Q: The target is a ferrous iron transporter FeoA-like domain-containing protein, with this sequence: MKETNVKRRLSGGASPVPLSSLSVGEEAEIVGISRQCTGPQRRRLLDFGIVPGKKIKAVLQSAFGDTIGYFILGTVVGLRKEQAGLVFIKRDHE

The starting binder is this nanobody: DVQLQESGGGLVQAGGSLRLSCAASGSFPGFIVVGWWRQAPGKEREFVARIFDNGLTELADSVKGRFTISIDSAENTLALQMNRLKPEDTAVYYCFAFDEKEYWGQGTQVTVSS

Modelled complex:
Amino acid sequence: MKETNVKRRLSGGASPVPLSSLSVGEEAEIVGISRQCTGPQRRRLLDFGIVPGKKIKAVLQSAFGDTIGYFILGTVVGLRKEQAGLVFIKRDHE
Amino acid sequence: DVQLQESGGGLVQAGGSLRLSCAASGSFPGFIVVGWWRQAPGKEREFVARIFDNGLTELADSVKGRFTISIDSAENTLALQMNRLKPEDTAVYYCFAFDEKEYWGQGTQVTVSS
């Protein structure tokens, strides 16, 4: 039935993807913040606990769709899609 | 734009060691993740080892305990120490870096003879 190679990954790991690609209800592990993100913006993301190795889950989206709520380190933080696009993740255990 | 250059490949007997190095035109501590991949003849490119910008490392199961990955910030090089090499480690080894997009080196040949 499912005779494809879906369970067997191609030789090699998948590239990290932007956090903004995470749909509500999905969880991922943070890989890092792009070096294009500097200064106070970067510091604010780090203060939220957005650091490599931490789990993050998309839990809600604002009424206008421009802000996504993420659960990380026991709290929900809102990020605009532009900010989330500078954070990179890998999917859990695919 | 970032350019990566591997060195240190060669022919070695099984059980031996090699140390691969990768130099970059940019700073390695500035990438989200850097690492090594390899491709054996007739096979797909596969993950070997990587380091994230917080120092977290991951190694493929097939090389755990034998390979060590590190960054020398002073020399701005990424290294792969390969010990107890096996014929199955024969491949072209590629340096890899990621920040928003992928950067790949041209590769260095490692051949492990029986």

A: Every structure here is a computed model of target and binder, and every outcome is a prediction rather than a measurement.

Q: Numbering each chain sequentially, does the binder bind better with D53R and D99P?

A: No, it is predicted to bind worse. The substitutions reverse a charge in CDR2 and remove one in CDR3. Neither version docks reliably, so contacts cannot explain the difference. The start remains the reference, the best design so far, on which each candidate is built.

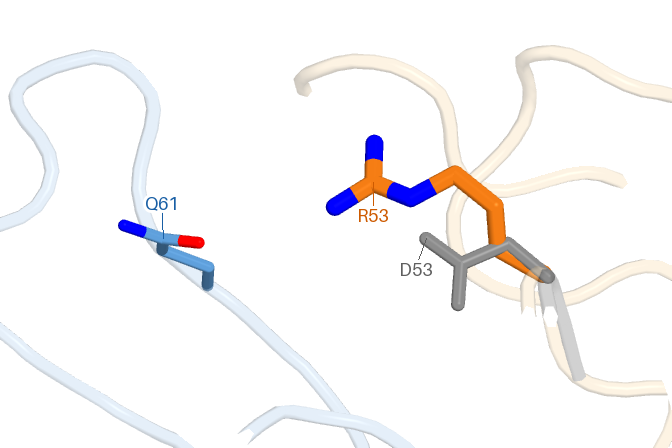
D53R near target Q61, with the old binder laid onto the new pose, the old side chain gray, the new orange and the target blue. In every panel, a dashed line is a polar contact in that particular model; the text follows the consensus of the predictions, so the two can differ.

Q: Is N54G worth synthesizing for tighter binding?

A: Yes, likely: predicted binding improves, and it becomes the reference. The binder now takes a defined position, although G54 in CDR2 makes no consistent contact. Glycine may let the loop adopt a shape that suits its neighbors.

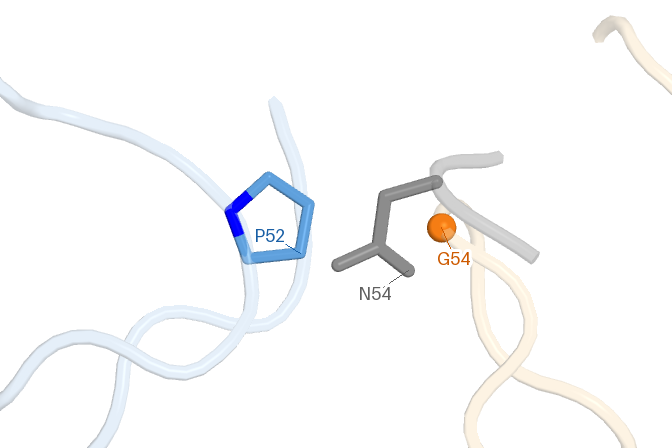
N54G, shown with target P52.

Q: Is the binder worse than the reference after F52Y, D53Y and Y103K?

A: Yes, it is predicted to bind worse, and its placement becomes uncertain. In the reference, binder F52 rests on target V31, binder D53 grazes target V31, R42 and P52, and binder Y103 has no lasting contact. The added tyrosines may crowd the patch around target V31.

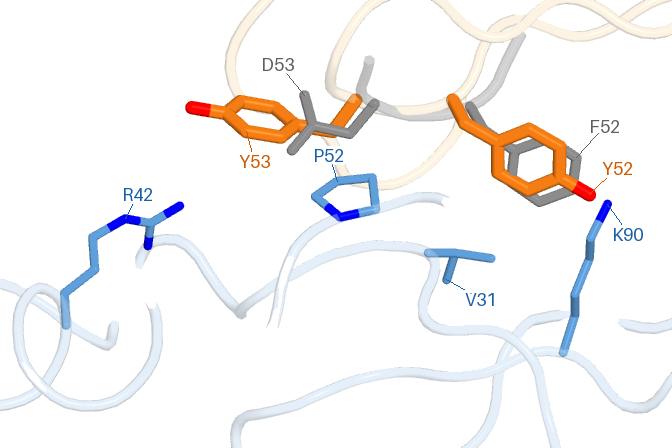
F52Y and D53Y beside target V31, R42, P52 and K90.

Q: Does E102N improve binding?

A: No, modeled binding is weaker. Binder E102 in CDR3 hydrogen-bonds to target S15 and packs against it. The shorter asparagine keeps the bond but loses the packing, which may explain the cost in this setting.

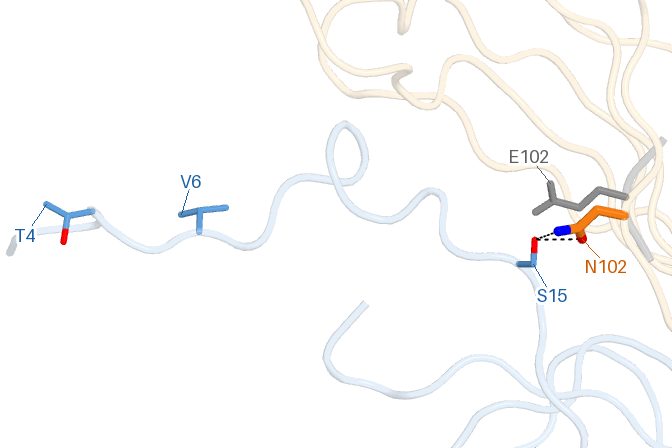
E102N with target T4, V6 and S15.

Q: Is a candidate with G30R and I32F worth making?

A: No, it probably binds far worse, with no reliable docking. In CDR1, binder G30 brushes target R35, while binder I32 nestles against target V31, G32, I33, S34 and F88. Arginine could repel target R35, and phenylalanine may be too bulky for that strand surface.

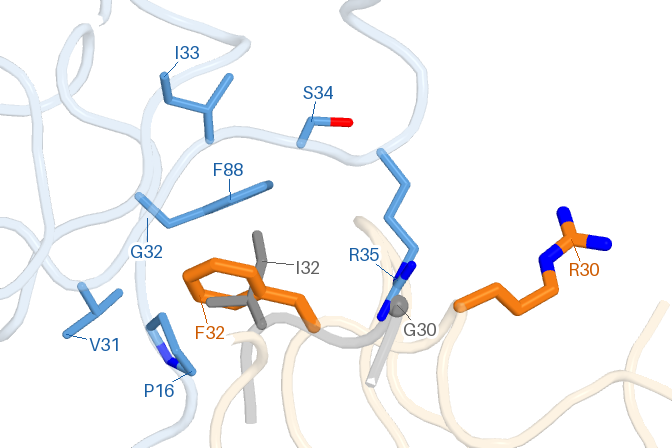
I32F and G30R with target P16, V31 through R35, and F88.

Q: Do F31Q, F96Q and D99L leave the binder worse than the reference?

A: Yes, far worse in the prediction, and without a settled position. Binder F31 lies against target R35, and binder F96 skims target S15. Binder D99 hydrogen-bonds to target S34 and the backbone of R35, and forms a salt bridge with that arginine. A leucine side chain can do none of this, though all three substitutions may contribute.

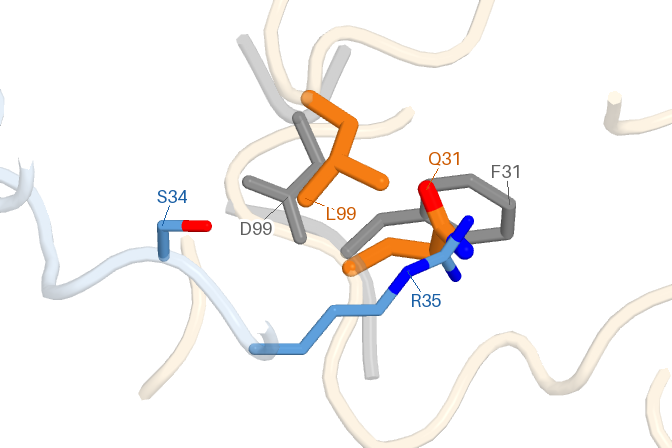
D99L and F31Q laid onto the reference pose, by target S34 and R35.

Q: Does it bind better with R50D, F96M and E100K?

A: No, predicted binding is far worse, and no clear pose emerges. Binder R50 packs against target G13 and hydrogen-bonds to the backbone of A14. Binder E100 bonds to target S34 and Q36 and rests on F88. Reversing both charges plausibly matters more than altering binder F96's faint contact.

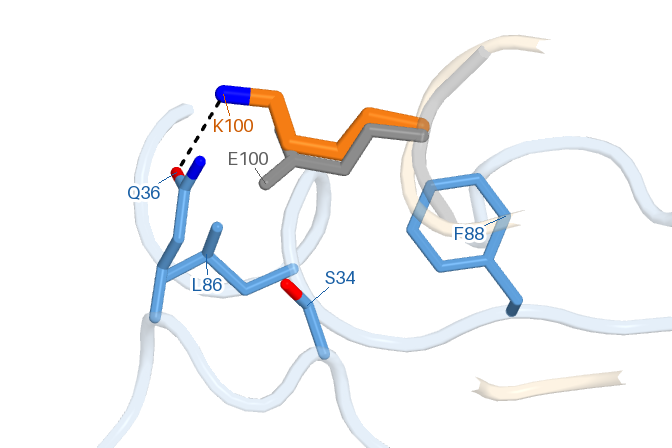
E100K with target S34, Q36, L86 and F88.

Q: Would I32F, D53L and E58D be worth synthesizing?

A: No, this candidate probably binds far worse, and it cannot be placed with confidence. Binder E58 forms a salt bridge with target K90 that the shorter aspartate may not reach. Phenylalanine at binder position 32 is again a suspect, and leucine adds bulk at 53, but none is tested alone.

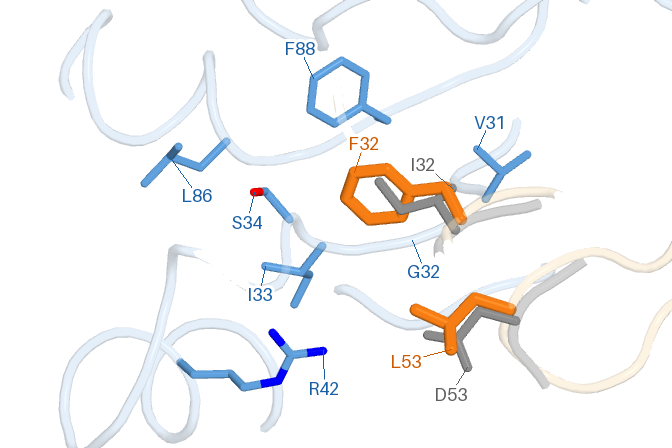
I32F and D53L laid onto the reference pose, by target V31 through S34, R42 and F88.

Q: Is the binder worse after F31L, L56Y and E102Q?

A: Yes, it is expected to bind far worse, with its docking unresolved. The reference has binder F31 on target R35, binder L56 just reaching target E29, and binder E102 bonded to target S15. Losing the flat ring against arginine may hurt, but the effects cannot be separated.

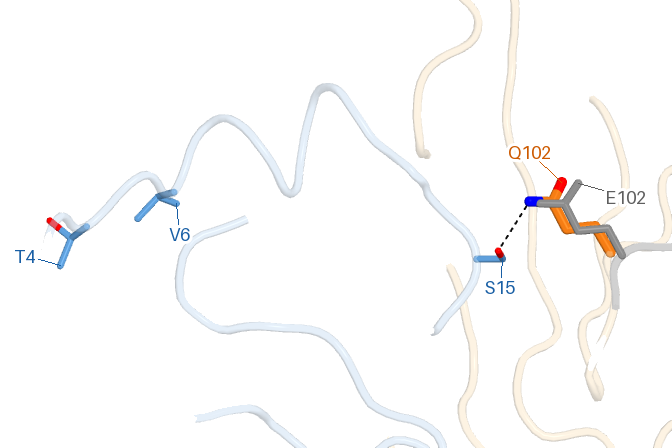
E102Q with target T4, V6 and S15.

Q: Does it bind better with I32L, D53A and F96L?

A: Yes, predicted binding is better, and all three enter the reference. Binder L32 packs against target G32 and F88, a narrower footprint than isoleucine's. Binder A53 still grazes target V31 and P52 but no longer R42, and binder L96 loses touch with target S15. Binder R50 also no longer sits close to target K90, so relief of repulsion between positive charges may contribute.

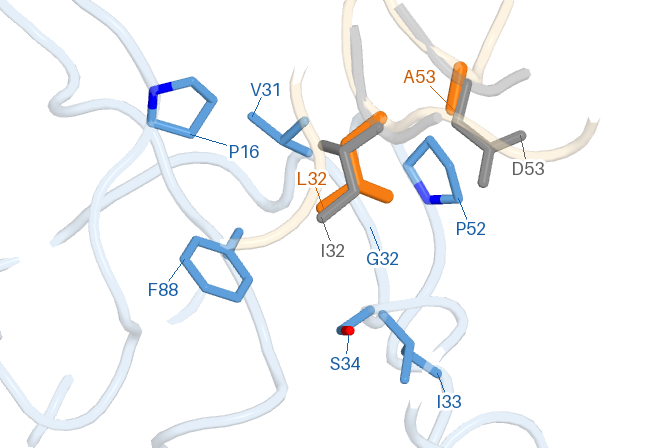
I32L and D53A with target V31 through S34, P52 and F88.

Q: Is the G30N and E102L candidate worth making?

A: No, it probably binds far worse and has no dependable pose. Leucine cannot supply the side-chain hydrogen bonding that glutamate offers target S15. Replacing binder G30, next to target R35, may also restrict the CDR1 backbone.

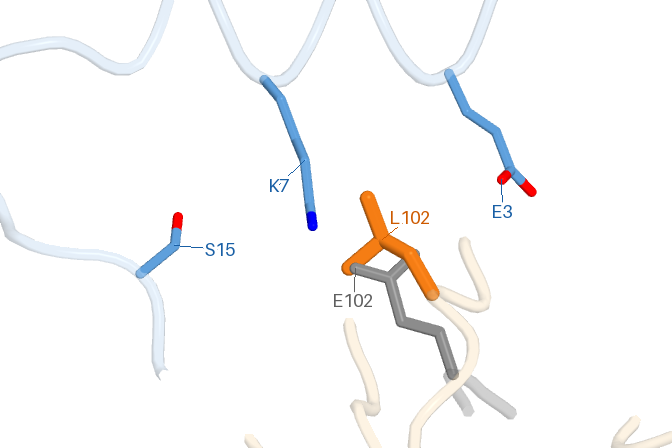
E102L with target E3, K7 and S15.

Q: Is the binder worse than the reference after F31W, L56G and E102N?

A: No, it is predicted to bind better, and this becomes the reference. Binder W31 keeps the packing against target R35, perhaps helped by its broader ring. Binder G56 gives up light contacts with target E29 and K90, and binder N102 keeps only the hydrogen bond to target S15. Since E102N alone is unfavorable in the earlier design, the gain may come from the other two or from the changed surroundings.

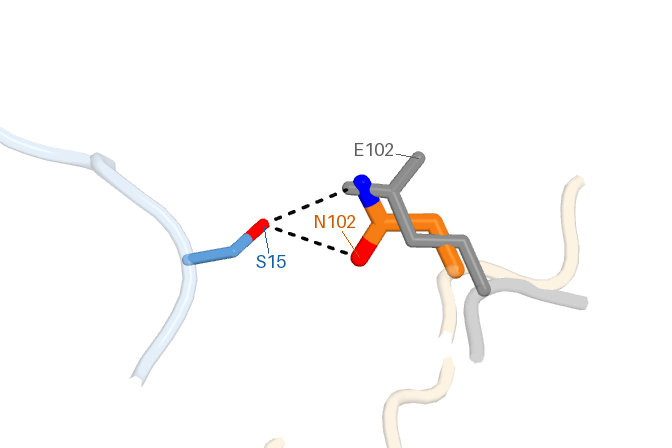
E102N beside target S15.

Q: Does it bind better with W31F and V33I?

A: No, computed binding is worse. Binder position 31 still lies against target R35, and binder position 33 against target P16, so the contacts offer no clear explanation. The result fits a preference for tryptophan, but V33I could equally be responsible.

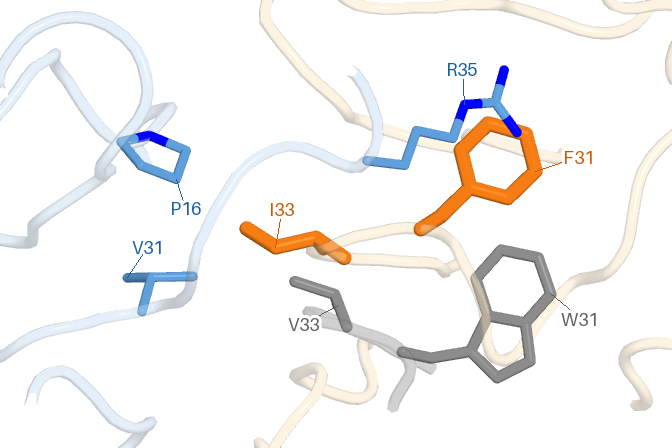
V33I and W31F with target P16, V31 and R35.

Q: Should I synthesize G30P, L32I and A53P together for tighter binding?

A: No, that candidate probably binds far worse, and its placement is unclear. Binder L32 sits on target G32, I33 and F88, while binder G30 and A53 touch the target only lightly. Earlier designs dock with isoleucine at 32, so the likelier trouble is proline distorting CDR1, CDR2 or both.

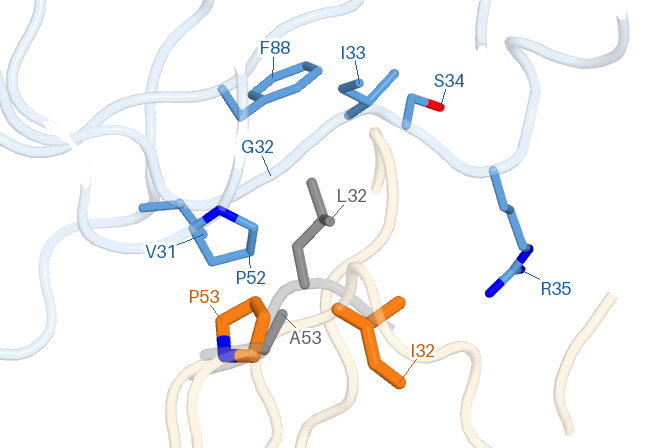
L32I and A53P laid onto the reference pose, by target V31 through R35, P52 and F88.

Q: Is the binder worse after G30W alone?

A: Yes, it is predicted to bind worse. Glycine's light touch on target R35 disappears, and tryptophan finds no steady partner. This position may value backbone freedom more than added surface.

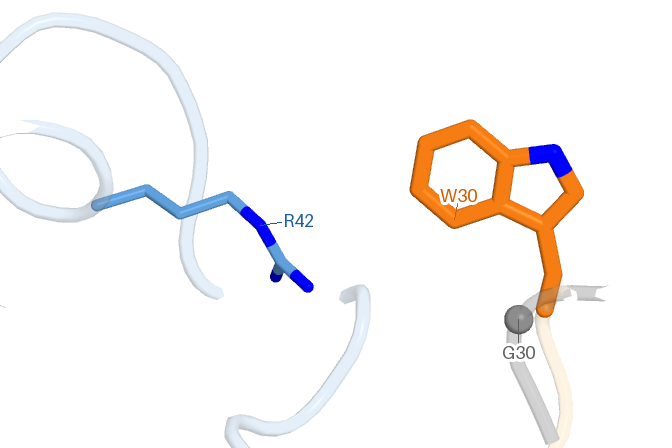
G30W, shown with target R42.

Q: Do F52V, E58T and F98Y improve binding?

A: No, modeled binding is far worse, with no convincing pose. In the reference, binder F52 lies against target V31 and K90, binder E58 pairs with that lysine, and binder F98 fits against target S15, P16 and F88. Valine shortens the reach, threonine removes the charge, and tyrosine adds a hydroxyl to a largely nonpolar contact. Any of these could hurt.

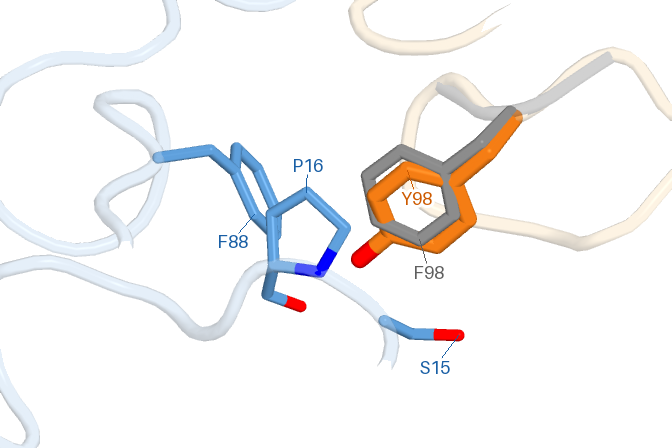
F98Y laid onto the reference pose, by target S15, P16 and F88.

Q: Is a candidate with R50H, E58G and D99E worth synthesizing?

A: No, it probably binds far worse, and its docking is uncertain. Histidine may not reach the target A14 backbone as binder R50 does, and glycine cannot form the salt bridge to target K90. D99E keeps the charge, but its extra length may misalign the bonds to target S34 and R35.

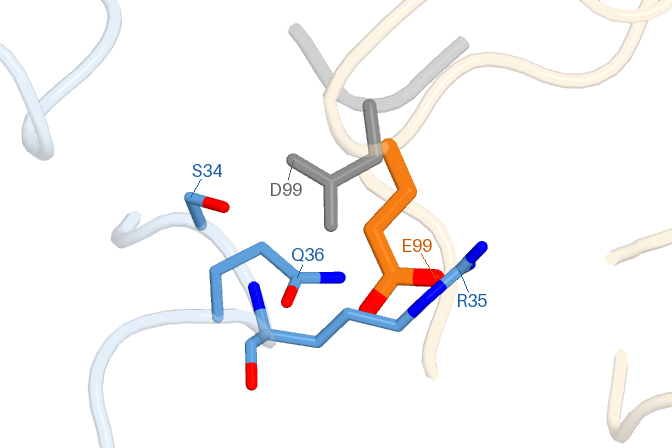
D99E laid onto the reference pose, by target S34, R35 and Q36.

Q: Is the binder worse after F52L and D99Y?

A: Yes, far worse by prediction, and it no longer settles in a clear position. Tyrosine cannot replace binder D99's salt bridge with target R35, and F52L removes the ring lying against target V31 and K90. Either loss could account for the result.

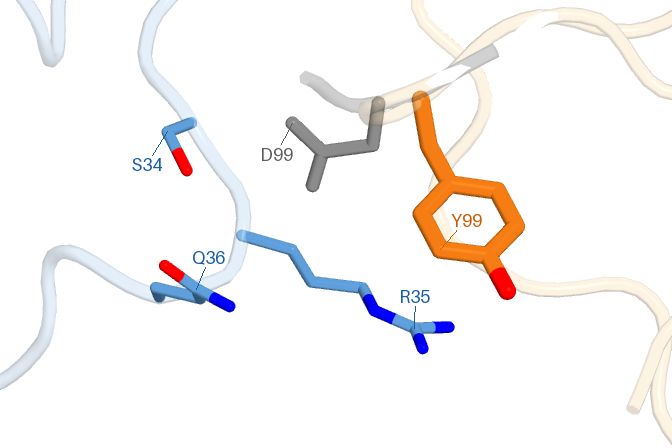
D99Y with target S34, R35 and Q36.

Q: Does it bind better with P29L and V33M?

A: Yes, predicted binding improves, and both join the reference. Binder position 29 has no consistent contact before or after, and binder M33 packs against target P16 as valine does. Elsewhere, binder framework residue E44 gains packing and a salt bridge with target R9, although binder R45 nears the like-charged target R8 and binder D99 loses its packing against target R35. A small shift in how the binder sits may be responsible, but neither substitution can take the credit alone.

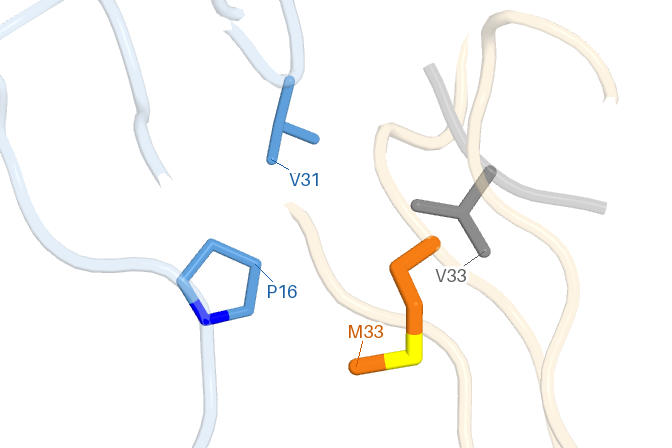
V33M with target P16 and V31.

Q: Which design is best overall?

A: That one, which is predicted to bind far better than the start and has a confidently modeled interface. It carries P29L, F31W, I32L, V33M, D53A, N54G, L56G, F96L and E102N.

Its sequence is: DVQLQESGGGLVQAGGSLRLSCAASGSFLGWLMVGWWRQAPGKEREFVARIFAGGGTELADSVKGRFTISIDSAENTLALQMNRLKPEDTAVYYCLAFDEKNYWGQGTQVTVSS

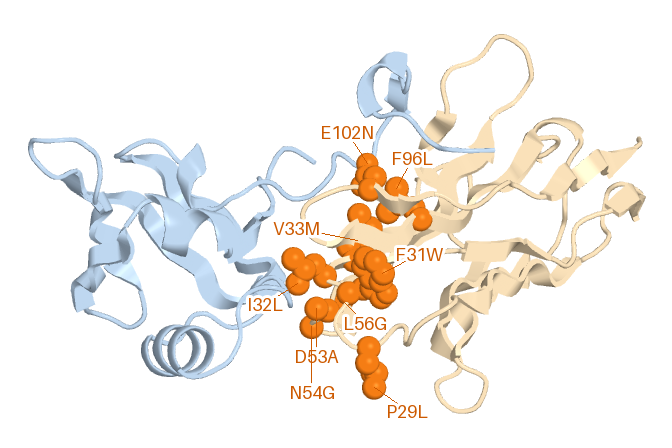
The final complex, with the target pale blue, the binder pale orange and side chains that differ from the start as orange spheres.

Q: What does this target want from a binder?

A: The predictions favor a nonpolar center: an aliphatic residue at binder position 32 against target G32, I33 and F88, binder M33 and F98 against target P16, and binder F52 against target V31 and K90. An aromatic ring at binder position 31, possibly best as tryptophan, lies on target R35.

Around that center, they favor acids facing the target's basic residues, with binder D99, E58 and E44 meeting target R35, K90 and R9 respectively. Binder D99 and E100 hydrogen-bond to target S34, a polar residue at binder position 102 to target S15, and binder R50 to the backbone of target G13 and A14. The framework also contributes: binder R45 and F47 form backbone hydrogen bonds with target S11, while binder W37 and W104 cover target G13 and L10.

The predictions lean toward small residues at binder positions 30, 53 and 54. They disfavor candidates that put phenylalanine at 32 or replace binder R50, F52, E58 or D99, though that evidence comes from combined substitutions.